# A minibinder against Immunity protein 22 from Pedobacter miscanthi

The binder covered a mixed surface on Immunity protein 22 from Pedobacter miscanthi. Helical segments of the target supplied proline, methionine and acidic side chains, while strands and loops added tyrosines, small polar groups and a leucine at the end of the chain.

Target sequence: MKFENKLGKTMYISPTERMKVIHLWMGNTALDEKTYYEYFEQEEKISHFGRNIGLDEEYDEDMIGILPIFEKPVTVQEVLQKKVPIDISSISAAIKAAGQAGINTVNAVFYITDSSITVKEPHQADYNGLSYIGAFKSAL

Starting binder, a helical minibinder of 67 residues: SLEERQQEEAVRVANRTARMVHERGFTEEVAEEIRRLIEEYRHNEFVVEELEKILAVVERNIAAERQ

Folding the sequences together gives this model.
Amino acid sequence: MKFENKLGKTMYISPTERMKVIHLWMGNTALDEKTYYEYFEQEEKISHFGRNIGLDEEYDEDMIGILPIFEKPVTVQEVLQKKVPIDISSISAAIKAAGQAGINTVNAVFYITDSSITVKEPHQADYNGLSYIGAFKSAL
Amino acid sequence: SLEERQQEEAVRVANRTARMVHERGFTEEVAEEIRRLIEEYRHNEFVVEELEKILAVVERNIAAERQ
């Protein structure tokens, strides 16, 4: 849904429209939690995450999900079913994409539900110890 | 206009709600808070529309954990 101001121009995109696409990173990081979370820090600057995906401004912190590092690896299917707002219809594709990257179990996941984001190419092999799995339909 | 102010409010409330979901996950406590927000903003149809969509996501994921 788009909203317009009184001048008839689109001033914003509905948050749920922005959230319809989810970008997903998964893998097995060896970082400690402090270092892992520092990747996302912005504090009036572009985070390391933002630089890695090619942003020229801060990402929207309302749209990101950063799961705590798991003490024991969890299957990709379980984390996508229980912890990630990916649409059910996209879970099989995300599992396949993770498998093509050699990922069957994970200790870390983060995602951003923001359709305005394009992850810059060429994709890096490593984002904070994780792999970029792709863009999928969000459950939102 | 009133419509524009209500739309701007919907952006703020939905963003805050999305952040709550990303930080706290798909739990009954989060669903209850979203229901409370829907009641609080019941006269702003733009807020209600956005929050009902988010609530449906939370409810579906809660239900999936009971399989």
């Amino acid at each position: 849904m788009k909203f317009e101001n009184k001048l008839g121009k689109t001033m914003y995109i509905s948050p749920t429209e922005r959230m319809k696409v989810i970008h997903l990173w998964m893998g097995n990081t060896a970082l400690d939690e402090k270092t892992y979370y520092e990747y996302f820090e912005q504090e009036e600057k572009i985070s390391h995450f933002g630089r890695n995906i090619g942003l020229d401004e801060e990402y929207d912190e309302d749209m990101i999900g950063i799961l705590p590092i798991f003490e024991k690896p969890v299957t990709v299917q379980e984390v996508l079913q229980k912890k990630v707002p990916i649409d059910i219809s996209s879970i099989s594709a995300a599992i396949k994409a993770a498998g093509q990257a050699g990922i069957n179990t994970v200790n870390a996941v983060f995602y951003i539900t923001d359709s305005s984001i394009t992850v810059k190419e060429p994709h890096q092999a490593d984002y904070n110890g994780l792999s970029y799995i792709g863009a999928f339909k969000s459950a939102l | 206009s009133l419509e524009e102010r209500q739309q701007e409010e919907a952006v703020r409330v939905a963003n805050r709600t999305a952040r709550m979901v990303h930080e706290r996950g798909f739990t009954e406590e989060v669903a209850e808070e979203i229901r409370r927000l829907i009641e609080e903003y019941r006269h702003n149809e733009f807020v209600v529309e956005e929050l009902e969509k988010i609530l449906a996501v939370v409810e579906r994921n809660i239900a999936a954990e009971r399989q």

All structures and binding outcomes here were computed, and none was checked by experiment. A script chose each edit and applied it to the best design so far, called the incumbent.

At the start, the binder's first helix ran past the target's Tyr12, Pro15, Met19 and Asp62 and reached Thr113. Its third helix lay against the target's Ser14, Thr16 and Leu140.

## Design 1: E4S

The short version for E4S was that binding likely did not change. The binder's Glu4, near the beginning of the first helix, had no steady contact with the target, and neither did the smaller, uncharged serine. The starting design remained the incumbent.

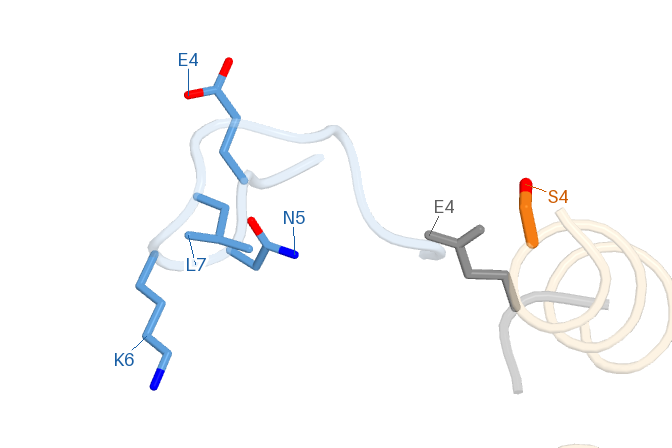
E4S near the target's Glu4, Asn5, Lys6 and Leu7, with the old side chain gray, the new one orange and target residues blue. These views use one predicted model apiece and draw its polar contacts as dashes; the discussion ignores those that don't recur across predictions.

## Design 2: E50L

Model output for E50L showed essentially unaltered binding. In the third helix, the binder's Glu50 had hydrogen-bonded to the target's Ser14 and Thr16, including the Thr16 backbone. Leucine could not make those bonds and rested on the target's Met19 and Leu140 in a different pose. Nonpolar packing may have offset the lost polar contacts. The edit was not kept.

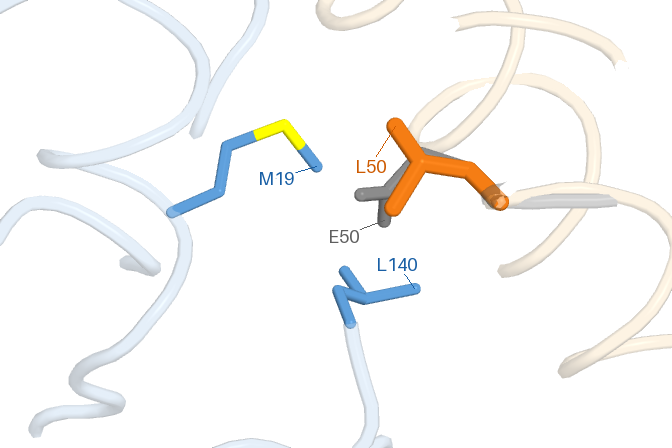
E50L with the target's Met19 and Leu140, the old binder overlaid on the new pose.

## Design 3: E4D

With E4D applied, predicted binding stayed flat. Aspartate kept the negative charge on a shorter side chain and, like the binder's Glu4, found no lasting partner on the target. The incumbent stood.

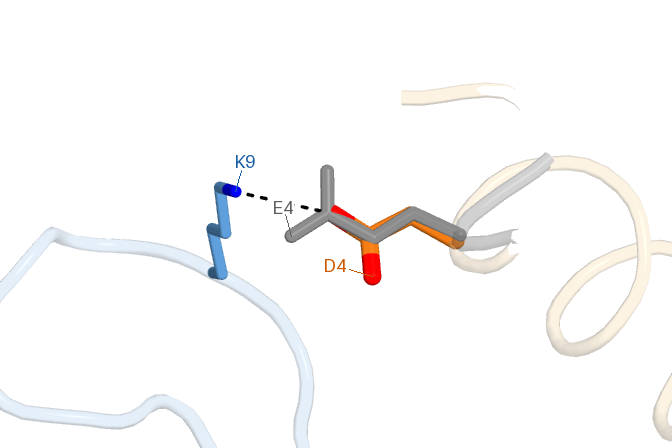
E4D and the target's Lys9, with the old binder laid onto the new pose.

## Design 4: Q7E

Taken on its own, Q7E appeared to disfavor binding in the model. The binder's Gln7, in the first helix, had packed against the target's Phe3. The variant could not be placed reliably, so its contacts were unknown. A negative charge may have suited this aromatic neighborhood less than a neutral amide, and the edit was dropped.

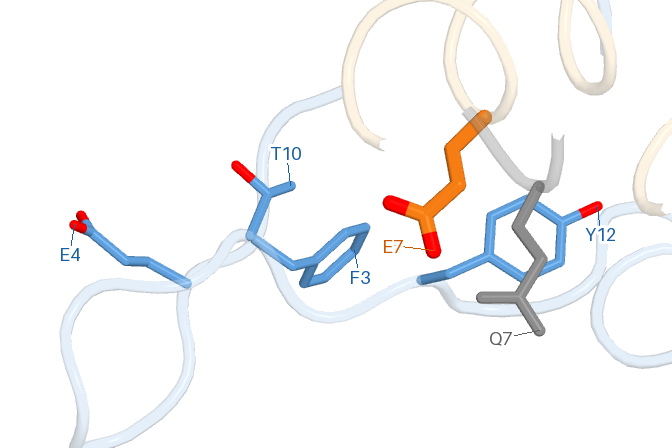
Q7E among the target's Phe3, Glu4, Thr10 and Tyr12.

## Design 5: E4A

Against the incumbent, the E4A variant tied on predicted affinity and was set aside. Alanine generally suits a helix, but it made no stable target contact either. Binder position 4 seemed indifferent to both charge and length.

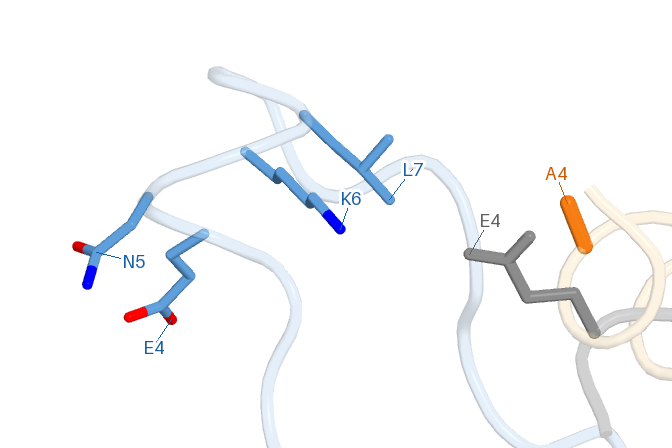
E4A near the target's Glu4, Asn5, Lys6 and Leu7.

## Design 6: A14V

The predicted affinity conferred by A14V exceeded that of the incumbent. The binder's Ala14, midway along the first helix, had packed on the target's Pro15, and valine kept that partner. Its extra methyl groups probably fitted more closely against the nonpolar proline ring. Elsewhere, the binder's Glu4 gained a salt bridge to the target's Lys9. This design became the incumbent.

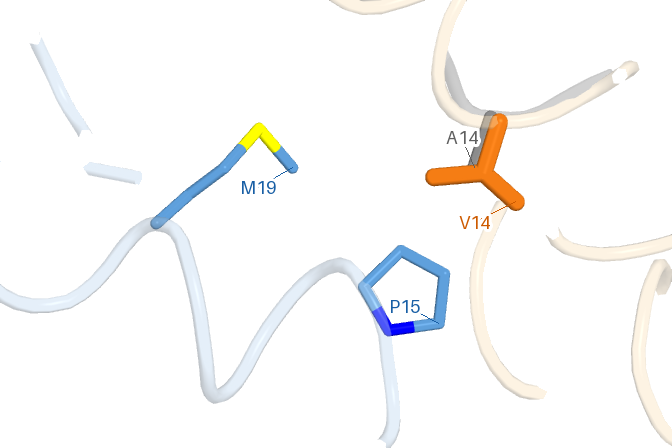
A14V beside the target's Pro15 and Met19.

## Design 7: F26Y

For F26Y, the short version was likely worse binding. The binder's Phe26, in the loop after the first helix, had lain against the target's Pro85 and Leu140. Tyrosine instead hydrogen-bonded to the backbone of the target's Ala139, and the pose shifted.

New contacts formed along the first helix, but the binder's Glu4 and Arg19 lost their salt bridges to the target's Lys9 and Asp62. Accommodating the hydroxyl may have cost more than its hydrogen bond returned. Phe26 stayed.

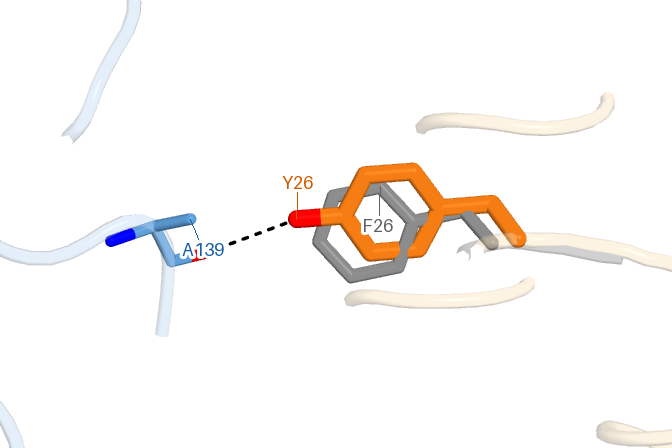
F26Y and the target's Ala139, with the old binder superposed on the new pose.

## Design 8: R19Y

Model output for R19Y indicated impaired binding. The binder's Arg19, in the first helix, had packed against the target's Asp62 and formed a salt bridge with it. Tyrosine left the complex without a dependable pose. A rigid, neutral ring was plausibly a poor replacement for a flexible cation beside this acidic patch, and the edit was discarded.

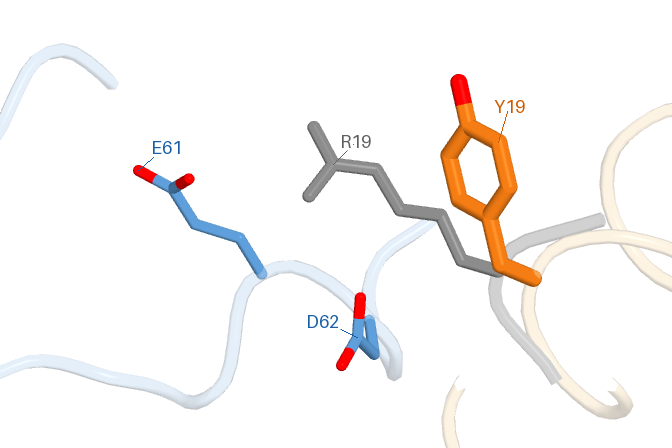
R19Y next to the target's Glu61 and Asp62.

## Design 9: E50Y

When E50Y was applied, predicted binding went down sharply. The binder's Glu50 had been hydrogen-bonding to the target's Ser14 and Thr16 while touching Pro15, and no trustworthy pose emerged with tyrosine. Since leucine had given up the same bonds at no apparent cost, the ring's bulk or shape was a likelier problem than the lost bonds alone. Glu50 was retained.

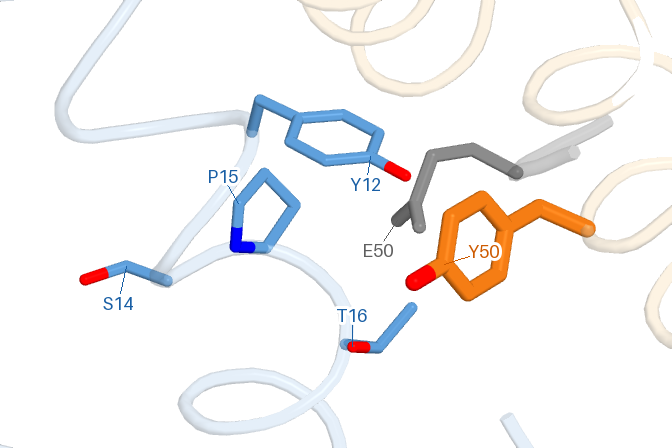
E50Y with the target's Tyr12, Ser14, Pro15 and Thr16.

## Design 10: A18V

By itself, A18V appeared to disfavor binding in the prediction. The binder's Ala18, one helical turn beyond Val14, had nestled against the target's Met19 and Met63. With valine, the binder's placement became uncertain. The substitution that had helped at position 14 may have lacked room here, and it was not carried forward.

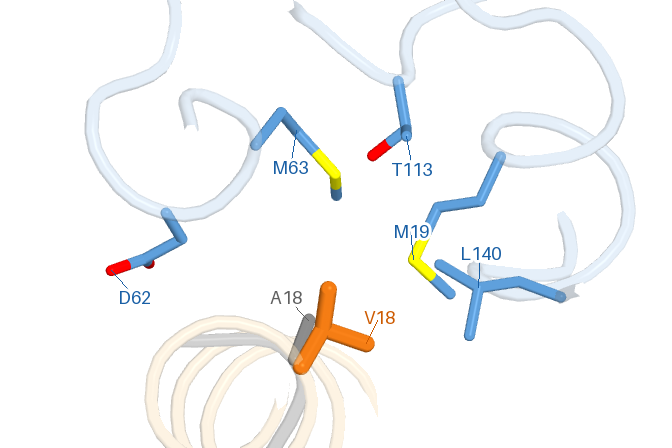
A18V among the target's Met19, Asp62, Met63, Thr113 and Leu140.

## Design 11: H22I

Against the incumbent, the H22I variant won on predicted affinity by a wide margin. The binder's His22, late in the first helix, had packed on the target's Met63, Tyr111 and Thr113 and hydrogen-bonded to Thr113. Isoleucine contacted the target's Pro85 and Leu140 instead, and covering that nonpolar pair plausibly outweighed the lost bond.

The binder's Arg19 also traded its salt bridge for hydrogen bonds to the backbone of the target's Asp62 and Ile64, while the binder's Phe26 left Pro85. The new incumbent carried A14V and H22I.

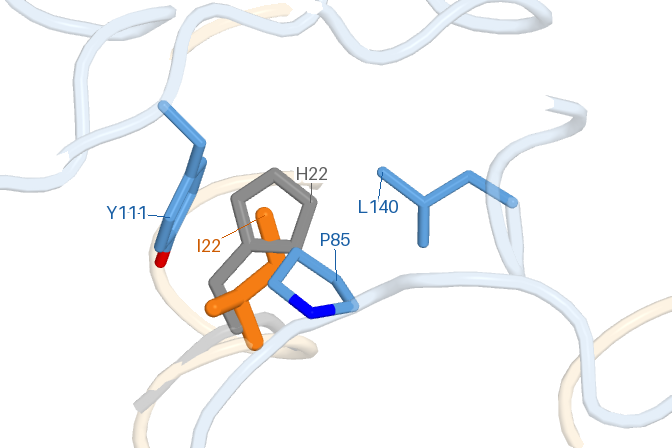
H22I with the target's Pro85, Tyr111 and Leu140, the old binder overlaid on the new pose.

## Design 12: R19Y

The predicted affinity conferred by R19Y, now alongside Ile22, trailed far behind that of the incumbent. The binder's Arg19 had been hydrogen-bonding to the backbone of the target's Asp62 and Ile64. Tyrosine packed on Asp62 and Met63 and bonded to the Met63 backbone, and the binder's Asn15 and Phe46 gained packing elsewhere.

There had been no salt bridge to lose this time, which suggested that a long, positive side chain suited this acidic region in either arrangement. Arg19 stayed.

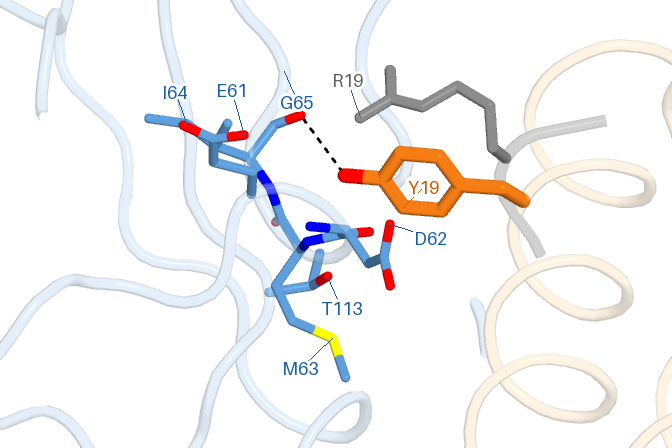
R19Y near the target's Glu61, Asp62, Met63, Ile64, Gly65 and Thr113.

## Design 13: N15M

In short, N15M likely made binding much worse. The binder's Asn15, in the first helix, had hydrogen-bonded to the target's Asp60 and touched Asp62. Methionine lost the bond but packed more widely, on the target's Pro15, Asp60, Asp62 and Met63. The binder's Phe46 moved from the target's Tyr12 to Pro15, and its Glu50 stopped packing on Ser14.

A nonpolar chain against two carboxylates may have been a poor match despite the broader contact. The edit was rejected.

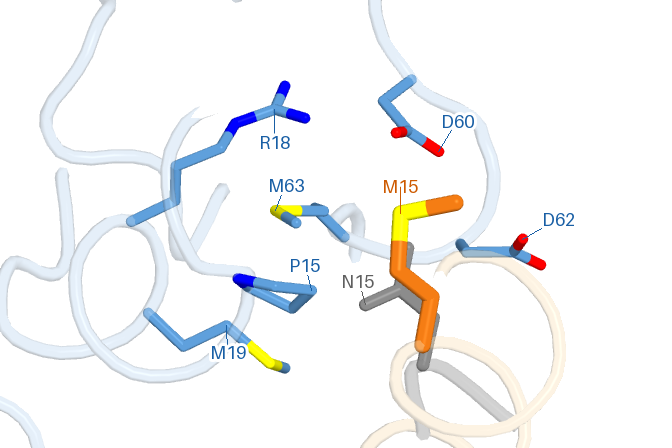
N15M among the target's Pro15, Arg18, Met19, Asp60, Asp62 and Met63.

## Design 14: I22R

Model output for I22R showed improved binding. Like the binder's Ile22, arginine packed on the target's Pro85 and Leu140, but it also reached Thr113 and hydrogen-bonded to that residue and to the Asp62 backbone. Its long stem apparently preserved the nonpolar contact while its tip added polar ones.

The binder's Arg19 swapped its backbone bonds for the earlier salt bridge with the target's Asp62, and the binder's Val21 met Leu140. The incumbent now held Val14 and Arg22.

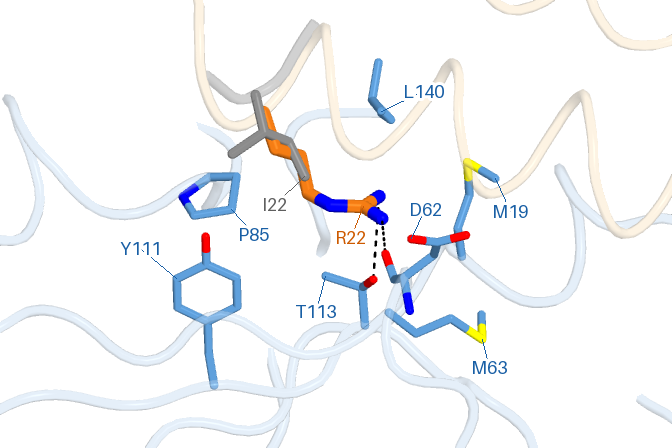
I22R with the target's Met19, Asp62, Met63, Pro85, Tyr111, Thr113 and Leu140.

## Design 15: E4Y

Applying E4Y left predicted binding flat. The binder's Glu4 had a salt bridge to the target's Lys9 in the incumbent, whereas tyrosine made no persistent contact. That peripheral bridge therefore seemed to contribute little. The incumbent was unchanged.

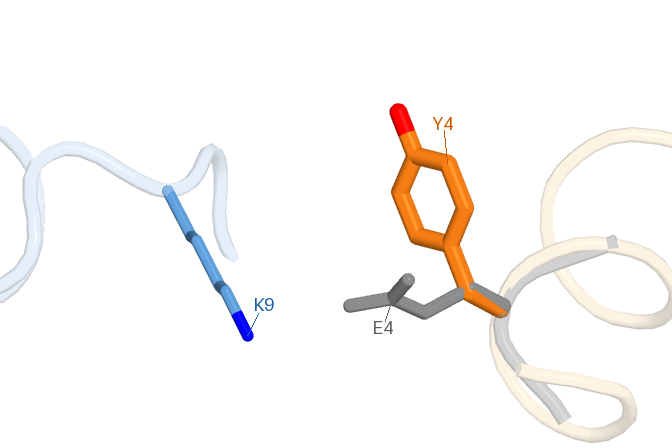
E4Y and the target's Lys9.

## Design 16: A10G

Taken alone, A10G appeared to disfavor modelled binding. The binder's Ala10 had only grazed the target's Tyr12 and Pro15, and glycine held no steady contact. The binder's Gln7, Val11 and Phe46 all came off Tyr12, although its Phe46 and Ile54 picked up the target's Pro15 and Met19, respectively. Glycine may have loosened the first helix and disturbed the packing around Tyr12. Ala10 was kept.

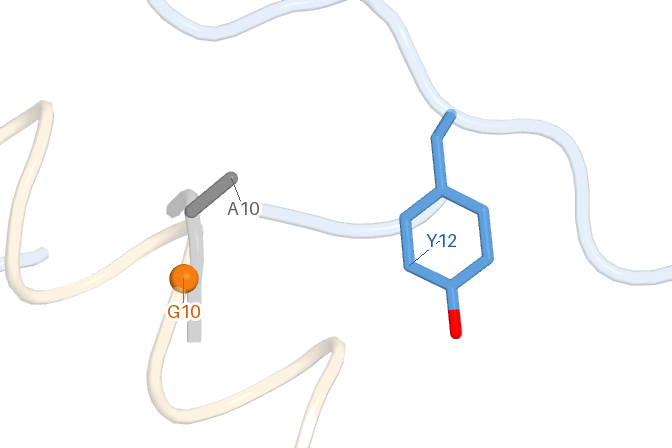
A10G beside the target's Tyr12.

## Design 17: A18P

Against the incumbent, the A18P variant lost heavily on predicted affinity and was dropped. The binder's Ala18 had rested on the target's Met19, and proline yielded no reliable pose. Proline lacks the amide hydrogen that a helix needs and probably distorted this one. Together with the valine result, this suggested a need for a small, helix-friendly residue.

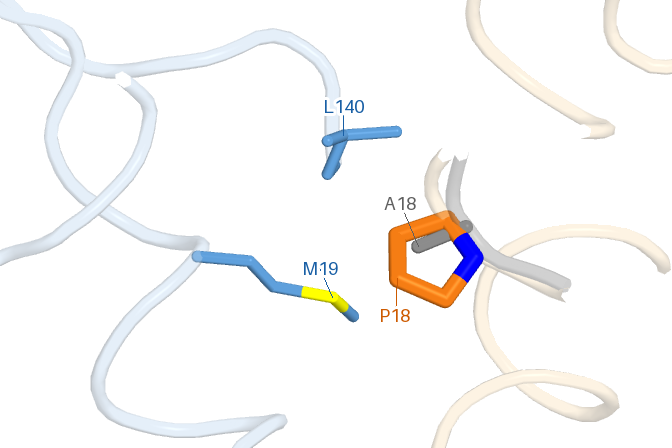
A18P with the target's Met19 and Leu140.

## Design 18: R19K

The predicted affinity conferred by R19K roughly equaled that of the incumbent. Lysine reproduced both the packing and the salt bridge that the binder's Arg19 had made with the target's Asp62. Either flexible cation seemed to serve, unlike tyrosine. The tie left Arg19 in place.

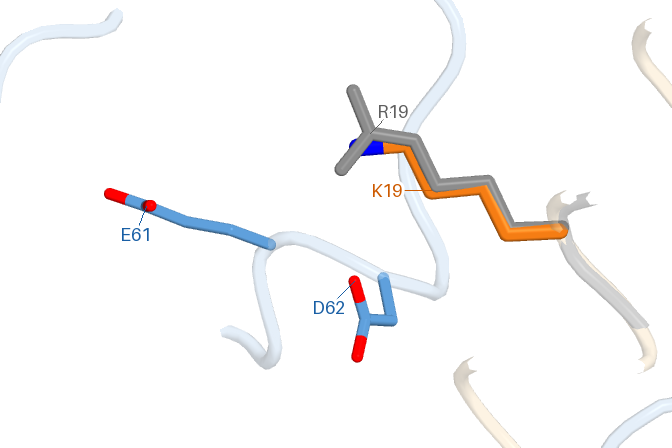
R19K next to the target's Glu61 and Asp62.

## Design 19: N15S

The short version for N15S was likely much worse binding. Serine hydrogen-bonded to the target's Asp60 just as the binder's Asn15 had, so the contacts did not explain the drop. With methionine also faring poorly, asparagine's particular reach and amide geometry may have mattered more than simply having that bond. The edit was not adopted.

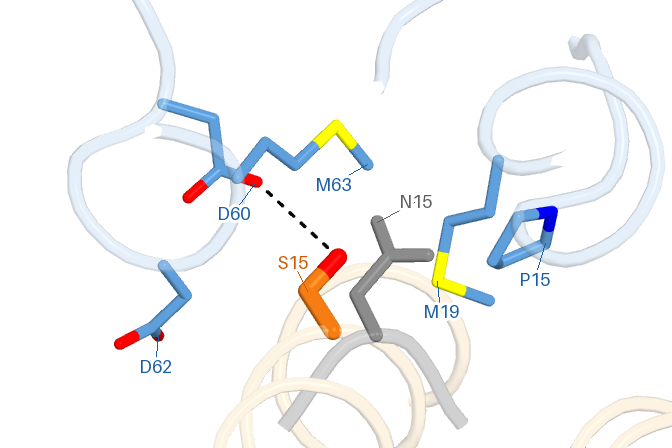
N15S among the target's Pro15, Met19, Asp60, Asp62 and Met63.

## The resulting binder

The best design overall was design 14, which differed from the start by A14V and H22R, the latter reached by way of isoleucine. It was predicted to bind far better than the starting binder, and its interface was modelled with confidence.

Final sequence: SLEERQQEEAVRVVNRTARMVRERGFTEEVAEEIRRLIEEYRHNEFVVEELEKILAVVERNIAAERQ

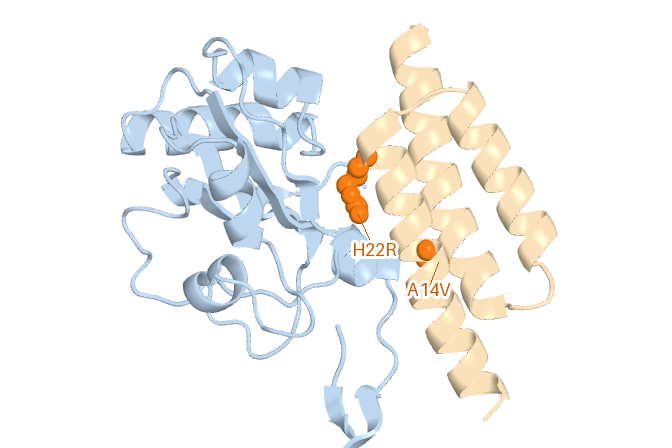
The whole final complex, with the target pale blue, the binder pale orange and the side chains that differ from the start as orange spheres.

## What this target wanted from a binder

The predictions favored an interface carried mainly by the binder's first helix. Valine suited position 14, against the target's Pro15, while position 18 preferred alanine against Met19. Position 22 did best with a side chain that covered the target's Pro85 and Leu140, especially arginine, which also hydrogen-bonded to Thr113 and the Asp62 backbone.

Facing the target's acidic patch, the predictions favored asparagine at binder position 15 for Asp60, and arginine or lysine at 19 for Asp62. Binder residues Gln7, Val11 and Phe46 covered the target's Tyr12, apparently supported by Ala10. In the third helix, Glu50 bonded to the target's Ser14 and Thr16, although leucine tied in another pose. Position 4 tolerated everything tried.

The predictions argued against tyrosine at binder positions 19, 26 and 50, glutamate at 7, glycine at 10, methionine or serine at 15, and valine or proline at 18.